Biochemist: The target is phosphopantetheine adenylyltransferase from Bacteroidota.

Its sequence is: MERIALFPGSFNPFTKGHESIVSRSLSIFDKIIIAIGVNGDKNIEFIDKRMDSIRQLYIDNPRVIVVNYETLTADVVKKYNANCIIRGIRNGKDLEYETNIAEVNYSFFGVETIFMLSEPNLKKVSSSIVRELQKYGKDVSSYLPNK

The starting minibinder is: EKRRKLIKEILRLAREQVKEYVEGKDPEEREETIREIDRAAREIERKLERGELSDEDIVKEFIRKMAHVGGIEEDEIQIFLAEALDEAEAKRKQ

Predicted complex (target, then binder):
């Protein structure tokens, strides 16, 4: 039976932190589904661009699939027959937030969540930091995956 | 029956957190929004009591409906549900 993990998020943008999670997940799972959530109107107009950017990173790796979704993550898990959700944990604040979400997904929807710790050198990498730096015209290339 | 009673309590607790969140955001429009939250929640409870939806689908509908009516992110509703679950479980052990 194929082992499939769902990696949901906004990925706005997809960072080295996300890349690390995907890479390490592939040592455990046969496929990783990167699922881009489109809930929230301000993200909708750039969804295709985000999808294409991530697909290009993984063009030579058919084990990485990129989709978008508007429904609850638990529904997406079932749609793609994923075994679990994977989420990254950078710090205790992430852990507190993610355990609450995971508890609901498990208790009401029967969906497991596996947490992966950020590599030490990537703990300060986040999409929000990238967006903040971009807002002020700063170079963000060190936070983003290389081609 | 016990599971349905538990879910009903969890949704009741989470609804109160949704209302408290709304009260903190916009005092001038909160009265109408709170009435809509209560109305939507009562409809969901009715569906639960009548067995019209599975327990899973009831919780999904709660998340989507409270987020929509309250103008709240779905993840936040899930946090309210997680906290309500913990509180309801603590009471059951008493």
């Amino acid at each position: 039976m194929e082992r499939i993990a769902l990696f949901p998020g906004s990925f706005n943008p997809f960072t080295k932190g996300h890349e690390s999670i995907v890479s390490r997940s592939l040592s455990i799972f046969d496929k990783i589904i990167i699922a881009i959530g489109v809930n929230g109107d301000k993200n909708i107009e750039f969804i295709d661009k985000r999808m294409d950017s991530i697909r290009q990173l993984y063009i030579d790796n058919p084990r990485v699939i990129v989709v978008n979704y508007e429904t609850l993550t638990a529904d997406v898990v079932k749609k793609y027959n994923a075994n679990c959700i994977i989420r990254g944990i950078r710090n205790g604040k992430d852990l507190e937030y993610e355990t609450n979400i995971a508890e609901v997904n498990y208790s009401f929807f029967g969906v497991e969540t596996i947490f992966m710790l950020s590599e030490p050198n990537l703990k300060k990498v986040s999409s929000s930091i990238v967006r903040e730096l971009q807002k002020y015209g700063k170079d963000v290339s060190s936070y983003l995956p290389n081609k | 029956e016990k599971r349905r009673k538990l879910i009903k309590e969890i949704l009741r607790l989470a609804r109160e957190q949704v209302k408290e969140y709304v009260e903190g955001k916009d005092p001038e429009e909160r009265e109408e929004t709170i009435r809509e939250i209560d109305r939507a929640a009562r409809e969901i409870e009715r569906k639960l009591e009548r067995g019209e939806l599975s327990d899973e689908d009831i919780v999904k509908e709660f998340i989507r409906k409270m987020a929509h009516v309250g103008g709240i992110e779905e993840d936040e509703i899930q946090i309210f549900l997680a906290e309500a679950l913990d509180e309801a479980e603590a009471k059951r052990k008493q």

Structural biologist: Every structure and outcome here is a computed prediction, untested by experiment.

Biochemist: Can I order L81M, A82E and L85F without worrying about losing binding?

Structural biologist: No, predicted binding drops sharply. In the starting binder's fourth helix, Leu81 grazes target Val104, while Ala82 and Leu85 rest against target Asn100 and Glu103. The variant has no reliable placement, so repulsion between its Glu82 and target Glu103 is only a guess.

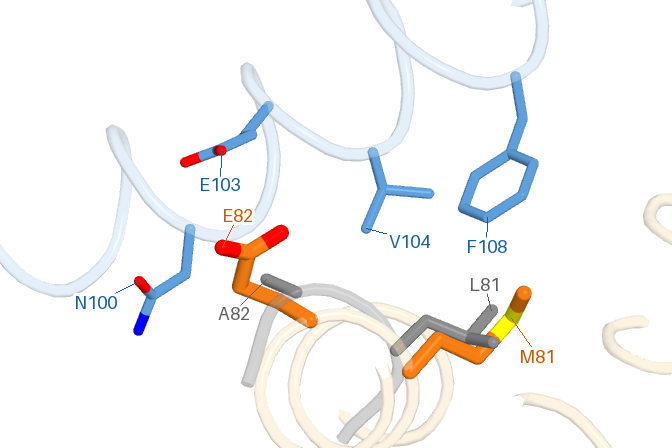
A82E and L81M, with old side chains gray, new ones orange, and target Asn100, Glu103, Val104 and Phe108 blue. Here and below, any dashes link polar atoms that lie close in one sampled model; the text follows the consensus of the predictions, so the two can differ.

Biochemist: Would I63F, R64F and A82M be a step backward?

Structural biologist: Yes, modelled binding worsens greatly, with no dependable pose. Originally, Ile63 in the binder's third helix nestles against target Leu72 and Phe109, and Arg64 hydrogen-bonds to the target's Glu70 backbone. Phenylalanine cannot supply that bond, and extra bulk at 63 and 82 may crowd the interface.

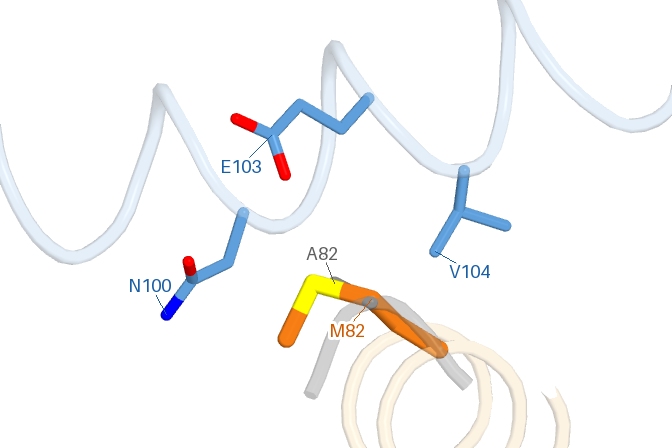
A82M beside target Asn100, Glu103 and Val104.

Biochemist: Does combining E56K, I79F and A82Q weaken binding?

Structural biologist: Yes, it is predicted to, severely. Binder position 56 loses its salt bridge to target Lys78, and binder Asp75 its hydrogen bond to target Tyr97. Those losses may outweigh the gains, which include Phe79 reaching target Asn100 and Gln82 bonding to target Glu103.

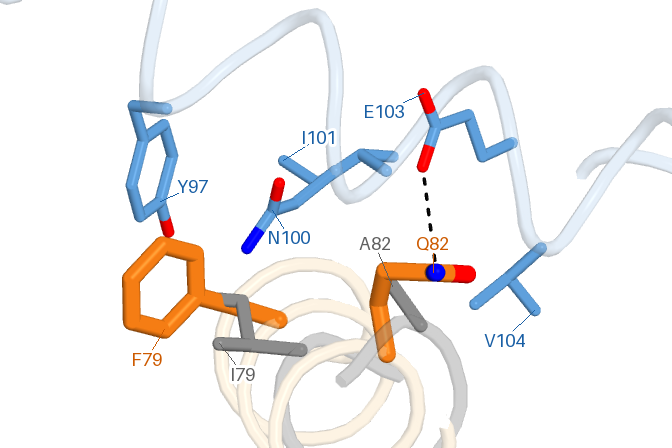
A82Q and I79F near target Tyr97, Asn100 and Glu103.

Biochemist: Compared with the incumbent, our best design so far, do E56D, Q78M and L85K improve binding?

Structural biologist: No, computed binding is on a par, so the starting design stays. The shorter Asp56 loses the bridge to target Lys78. Met78 keeps glutamine's contacts with target Ile101 and Val104 but not its hydrogen bond to Asn105. Lys85 may compensate by pairing with target Glu103 and touching Ser107 and Phe108.

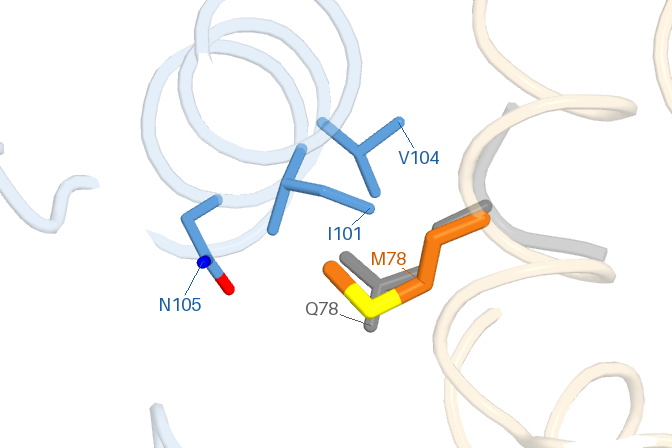
Q78M with target Ile101, Val104 and Asn105.

Biochemist: True or false: with Q78I and L81R, the design no longer binds as well as the incumbent.

Structural biologist: True, it is expected to bind far less well, and no convincing complex emerges. Branched isoleucine or charged arginine may suit the nonpolar surface around target Ile101 and Val104 poorly.

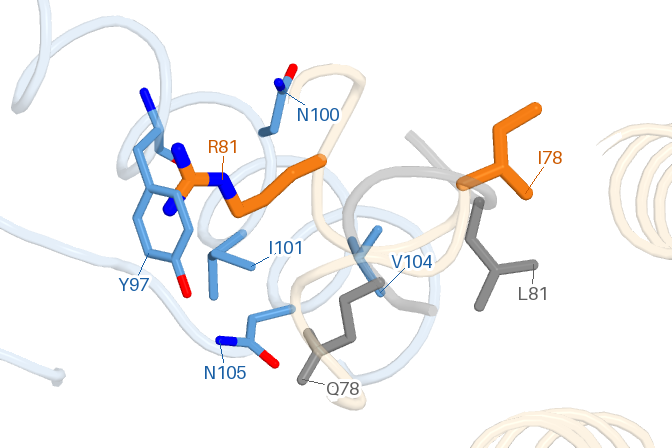
Q78I and L81R overlaid on the earlier pose, near target Ile101, Val104 and Asn105.

Biochemist: Can I order V59D, E74L and I79V without risking binding?

Structural biologist: No, predicted binding falls steeply, leaving no trustworthy pose. Binder Val59 originally lies against target Phe108 and Phe109, where burying a charge would probably be costly. But Glu74, skimming target Asn39 and Leu72, and Ile79, on target Tyr97, change too.

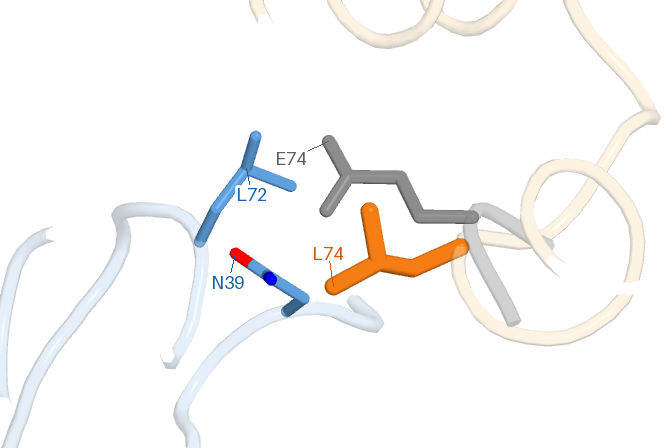
E74L overlaid on the earlier pose, beside target Asn39 and Leu72.

Biochemist: Would E74D with L81K set the binder back?

Structural biologist: Yes, modelled binding is much worse, and the placement becomes uncertain. Both original residues only brush the target, so their contacts explain little. Lysine may be unwelcome beside the target's nonpolar Val104.

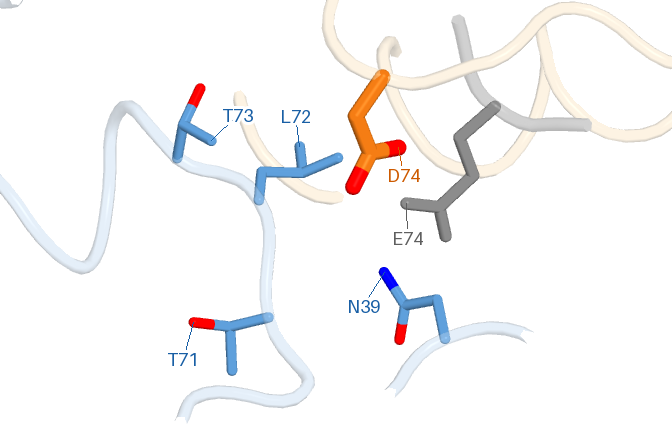
E74D overlaid on the earlier pose, near target Asn39, Leu72 and Thr73.

Biochemist: Do V59F and D75M weaken binding?

Structural biologist: Yes, heavily, and the prediction offers no reliable complex. Phenylalanine may be too large for valine's place against target Phe108 and Phe109, and methionine cannot reproduce the hydrogen bond from binder Asp75 to target Tyr97.

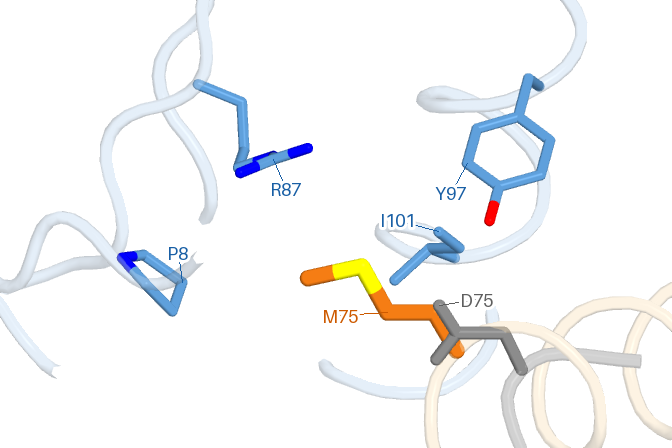
D75M among target Arg87, Tyr97 and Ile101.

Biochemist: Against the incumbent, does the Q78L and I79A design bind better?

Structural biologist: Yes, predicted binding improves, making this the incumbent. Leu78 gives up the hydrogen bond to target Asn105 but plausibly suits the greasy Ile101 and Val104 better. Ala79 largely withdraws from target Tyr97, and binder Asp75 loses its bond there, while binder Glu74 gains hydrogen bonds to target Thr73. Either replacement could be responsible.

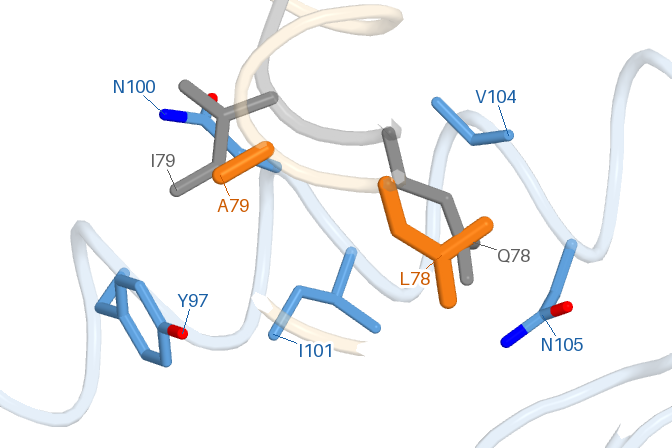
Q78L and I79A facing target Tyr97, Ile101, Val104 and Asn105.

Biochemist: True or false: adding V59L and E74L leaves binding below the incumbent's.

Structural biologist: True, computed binding is far poorer. Leu59 still meets target Phe108 and Phe109. Leu74 keeps touching target Leu72 but cannot bond to the side chain and backbone of Thr73, a plausible cause. Binder Asp75 also loses a salt bridge to target Arg87.

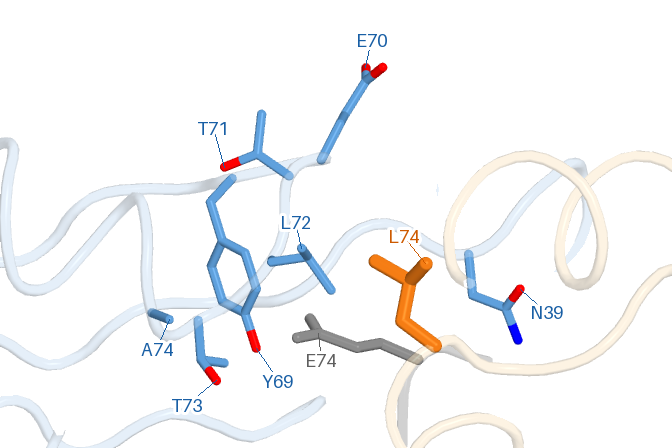
E74L near target Asn39, Leu72 and Thr73.

Biochemist: Can I order I77V and A79V and expect to keep binding?

Structural biologist: No, binding is predicted to drop. Binder position 77 makes no lasting target contact either way. Val79 presses on target Tyr97 and Asn100, more contact than alanine makes, yet binder Glu74 lets go of target Thr73. Perhaps the bulk shifts the helix.

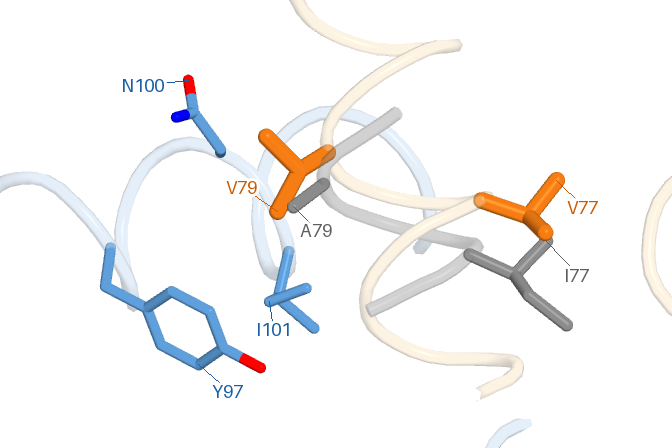
A79V and I77V with target Tyr97, Asn100 and Ile101.

Biochemist: Would I72L, D75Y and L81V be a step backward?

Structural biologist: Yes, modelled binding worsens. Binder Tyr75 lies against target Tyr97 and Ile101 but forfeits aspartate's salt bridge to Arg87, possibly a poor trade. Val81 retains contact with target Val104, and the binder's new loop residue Leu72 merely grazes target Asn39.

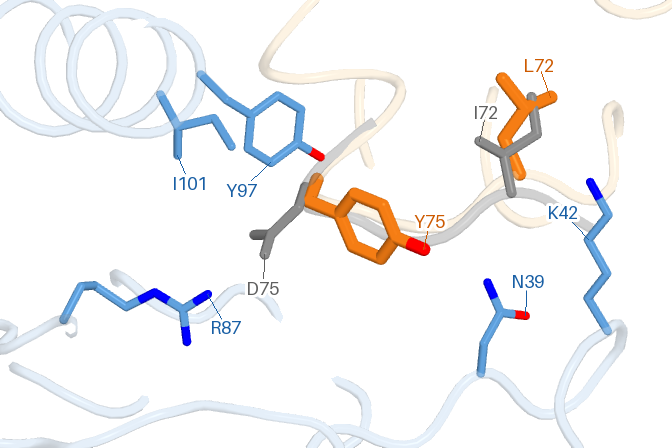
D75Y and I72L with target Asn39, Arg87, Tyr97 and Ile101.

Biochemist: Do R42E, K60A and A82G weaken binding?

Structural biologist: No, they strengthen predicted binding and join the incumbent. Ala60 keeps only target Phe109, shedding lysine's contact with target Leu72, its bridge to target Asp75 and its proximity to the like-charged Lys78. Gly82 eases off target Asn100, and binder position 42 makes no steady contact. Binder Ile7 and Ala79 now meet target Phe108 and Tyr97 respectively, suggesting a closer fit, though no single replacement can be credited.

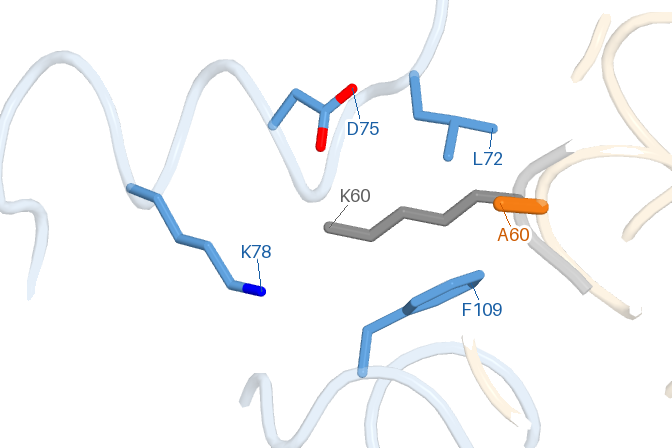
K60A among target Leu72, Asp75, Lys78 and Phe109.

Biochemist: Relative to that incumbent, do V59I and L85Y improve binding?

Structural biologist: No, expected binding is comparable, so neither is kept. Ile59 touches target Phe108 and Phe109 as valine does. Tyr85 spreads over target Glu103, Ser107 and Phe108, where leucine makes little contact, without evident benefit.

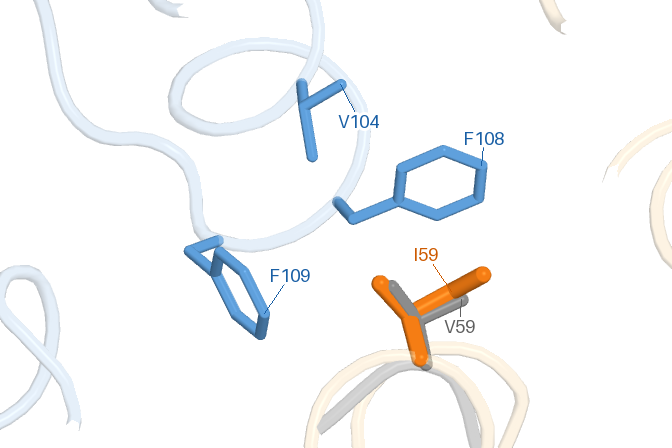
V59I beside target Val104, Phe108 and Phe109.

Biochemist: True or false: with I7T, A60L and R64Q, binding falls short of the incumbent's.

Structural biologist: True, by a wide predicted margin. Thr7 nearly loses target Phe108, and Gln64 abandons arginine's contact with target Leu72 and salt bridge to target Asp75. Leu60 reaches that same leucine, apparently too little compensation, while binder Glu74 and Asp75 also lose polar contacts.

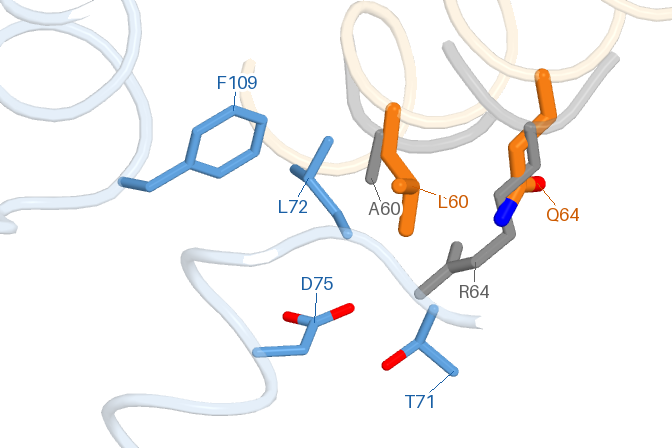
A60L and R64Q near target Leu72, Asp75 and Phe109.

Biochemist: Can I order A60K, E83K and D86N without sacrificing binding?

Structural biologist: Yes, predicted binding holds steady, though the incumbent stays. Lys60 regains its bridge to target Asp75, so lysine there is not clearly harmful. Position 83 still only skims target Asn100. Asn86 exchanges a like-charge encounter with target Glu103 for hydrogen bonds to it and Asn100.

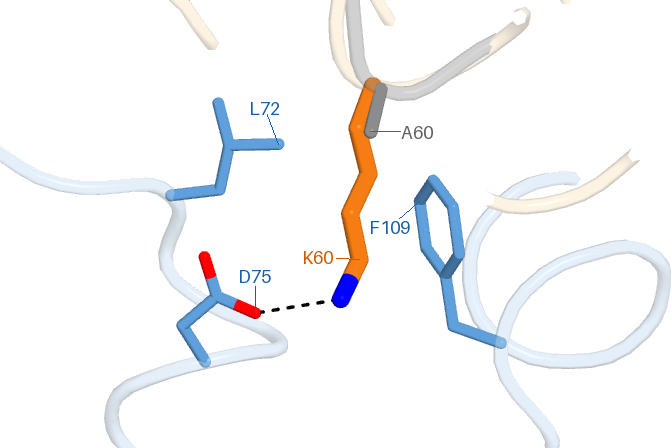
A60K with target Leu72, Asp75 and Phe109.

Biochemist: Would I37V, E83K and L85Y be a step backward?

Structural biologist: No, the prediction is more like standing still, and none carries forward. Binder positions 37 and 83 make little or no target contact before or after. Tyr85 reaches target Ser107 and Phe108, again without apparent gain.

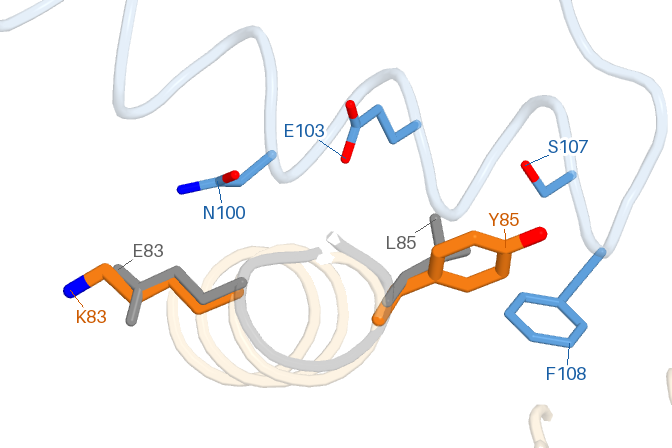
L85Y and E83K near target Asn100, Glu103, Ser107 and Phe108.

Biochemist: Do E73T and G82Y weaken binding?

Structural biologist: Yes, they are predicted to. Binder position 73 brushes target Asn39 either way. Tyr82 covers target Asn100, Glu103 and Val104, which glycine hardly reaches, but target Tyr97 loses its hydrogen bond with binder Glu76 and its contact with Ala79. The ring may prop the helix away.

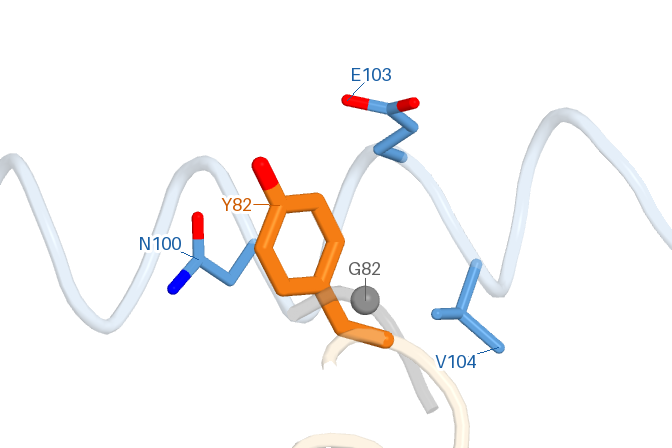
G82Y facing target Asn100, Glu103 and Val104.

Biochemist: Which design is best overall?

Structural biologist: The one carrying R42E, K60A, Q78L, I79A and A82G, which has a confidently modelled interface and better predicted binding than the start.

Its sequence is: EKRRKLIKEILRLAREQVKEYVEGKDPEEREETIREIDRAAEEIERKLERGELSDEDIVAEFIRKMAHVGGIEEDEILAFLGEALDEAEAKRKQ

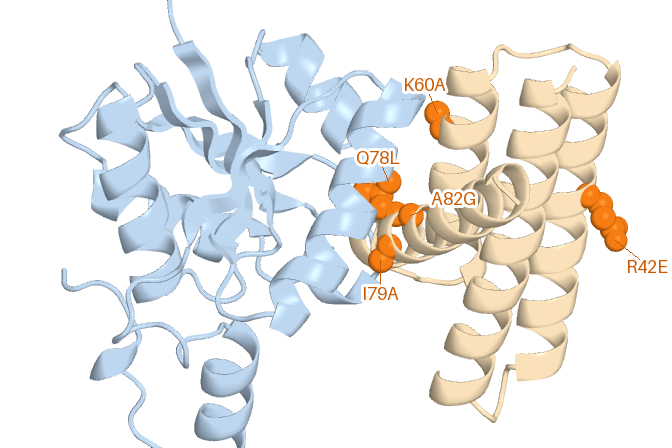
The final complex, with the target pale blue, the binder pale orange and side chains that differ from the start as orange spheres.

Biochemist: What does this target want from a binder?

Structural biologist: The predictions favor moderately sized nonpolar side chains on its hydrophobic patches: binder Ile7, Val59 and Ile63 across target Phe108, Phe109 and Leu72, and binder Leu78 and Leu81 across target Ile101 and Val104. Around these they favor matched polar partners: binder Glu74 with target Thr73, binder Asp75 with target Arg87, binder Glu76 with target Tyr97, binder Arg64 with target Asp75, and, less critically, binder Glu56 with target Lys78.

They also favor small residues at binder positions 79 and 82, while 60 accepts alanine or lysine, and 83 and 85 tolerate some change. Because replacements come in groups, individual preferences are inferences. With that caveat, the predictions argue against bulk at 79 or 82, charge at 59 or 81, and giving up the polar contacts at 64, 74 and 75.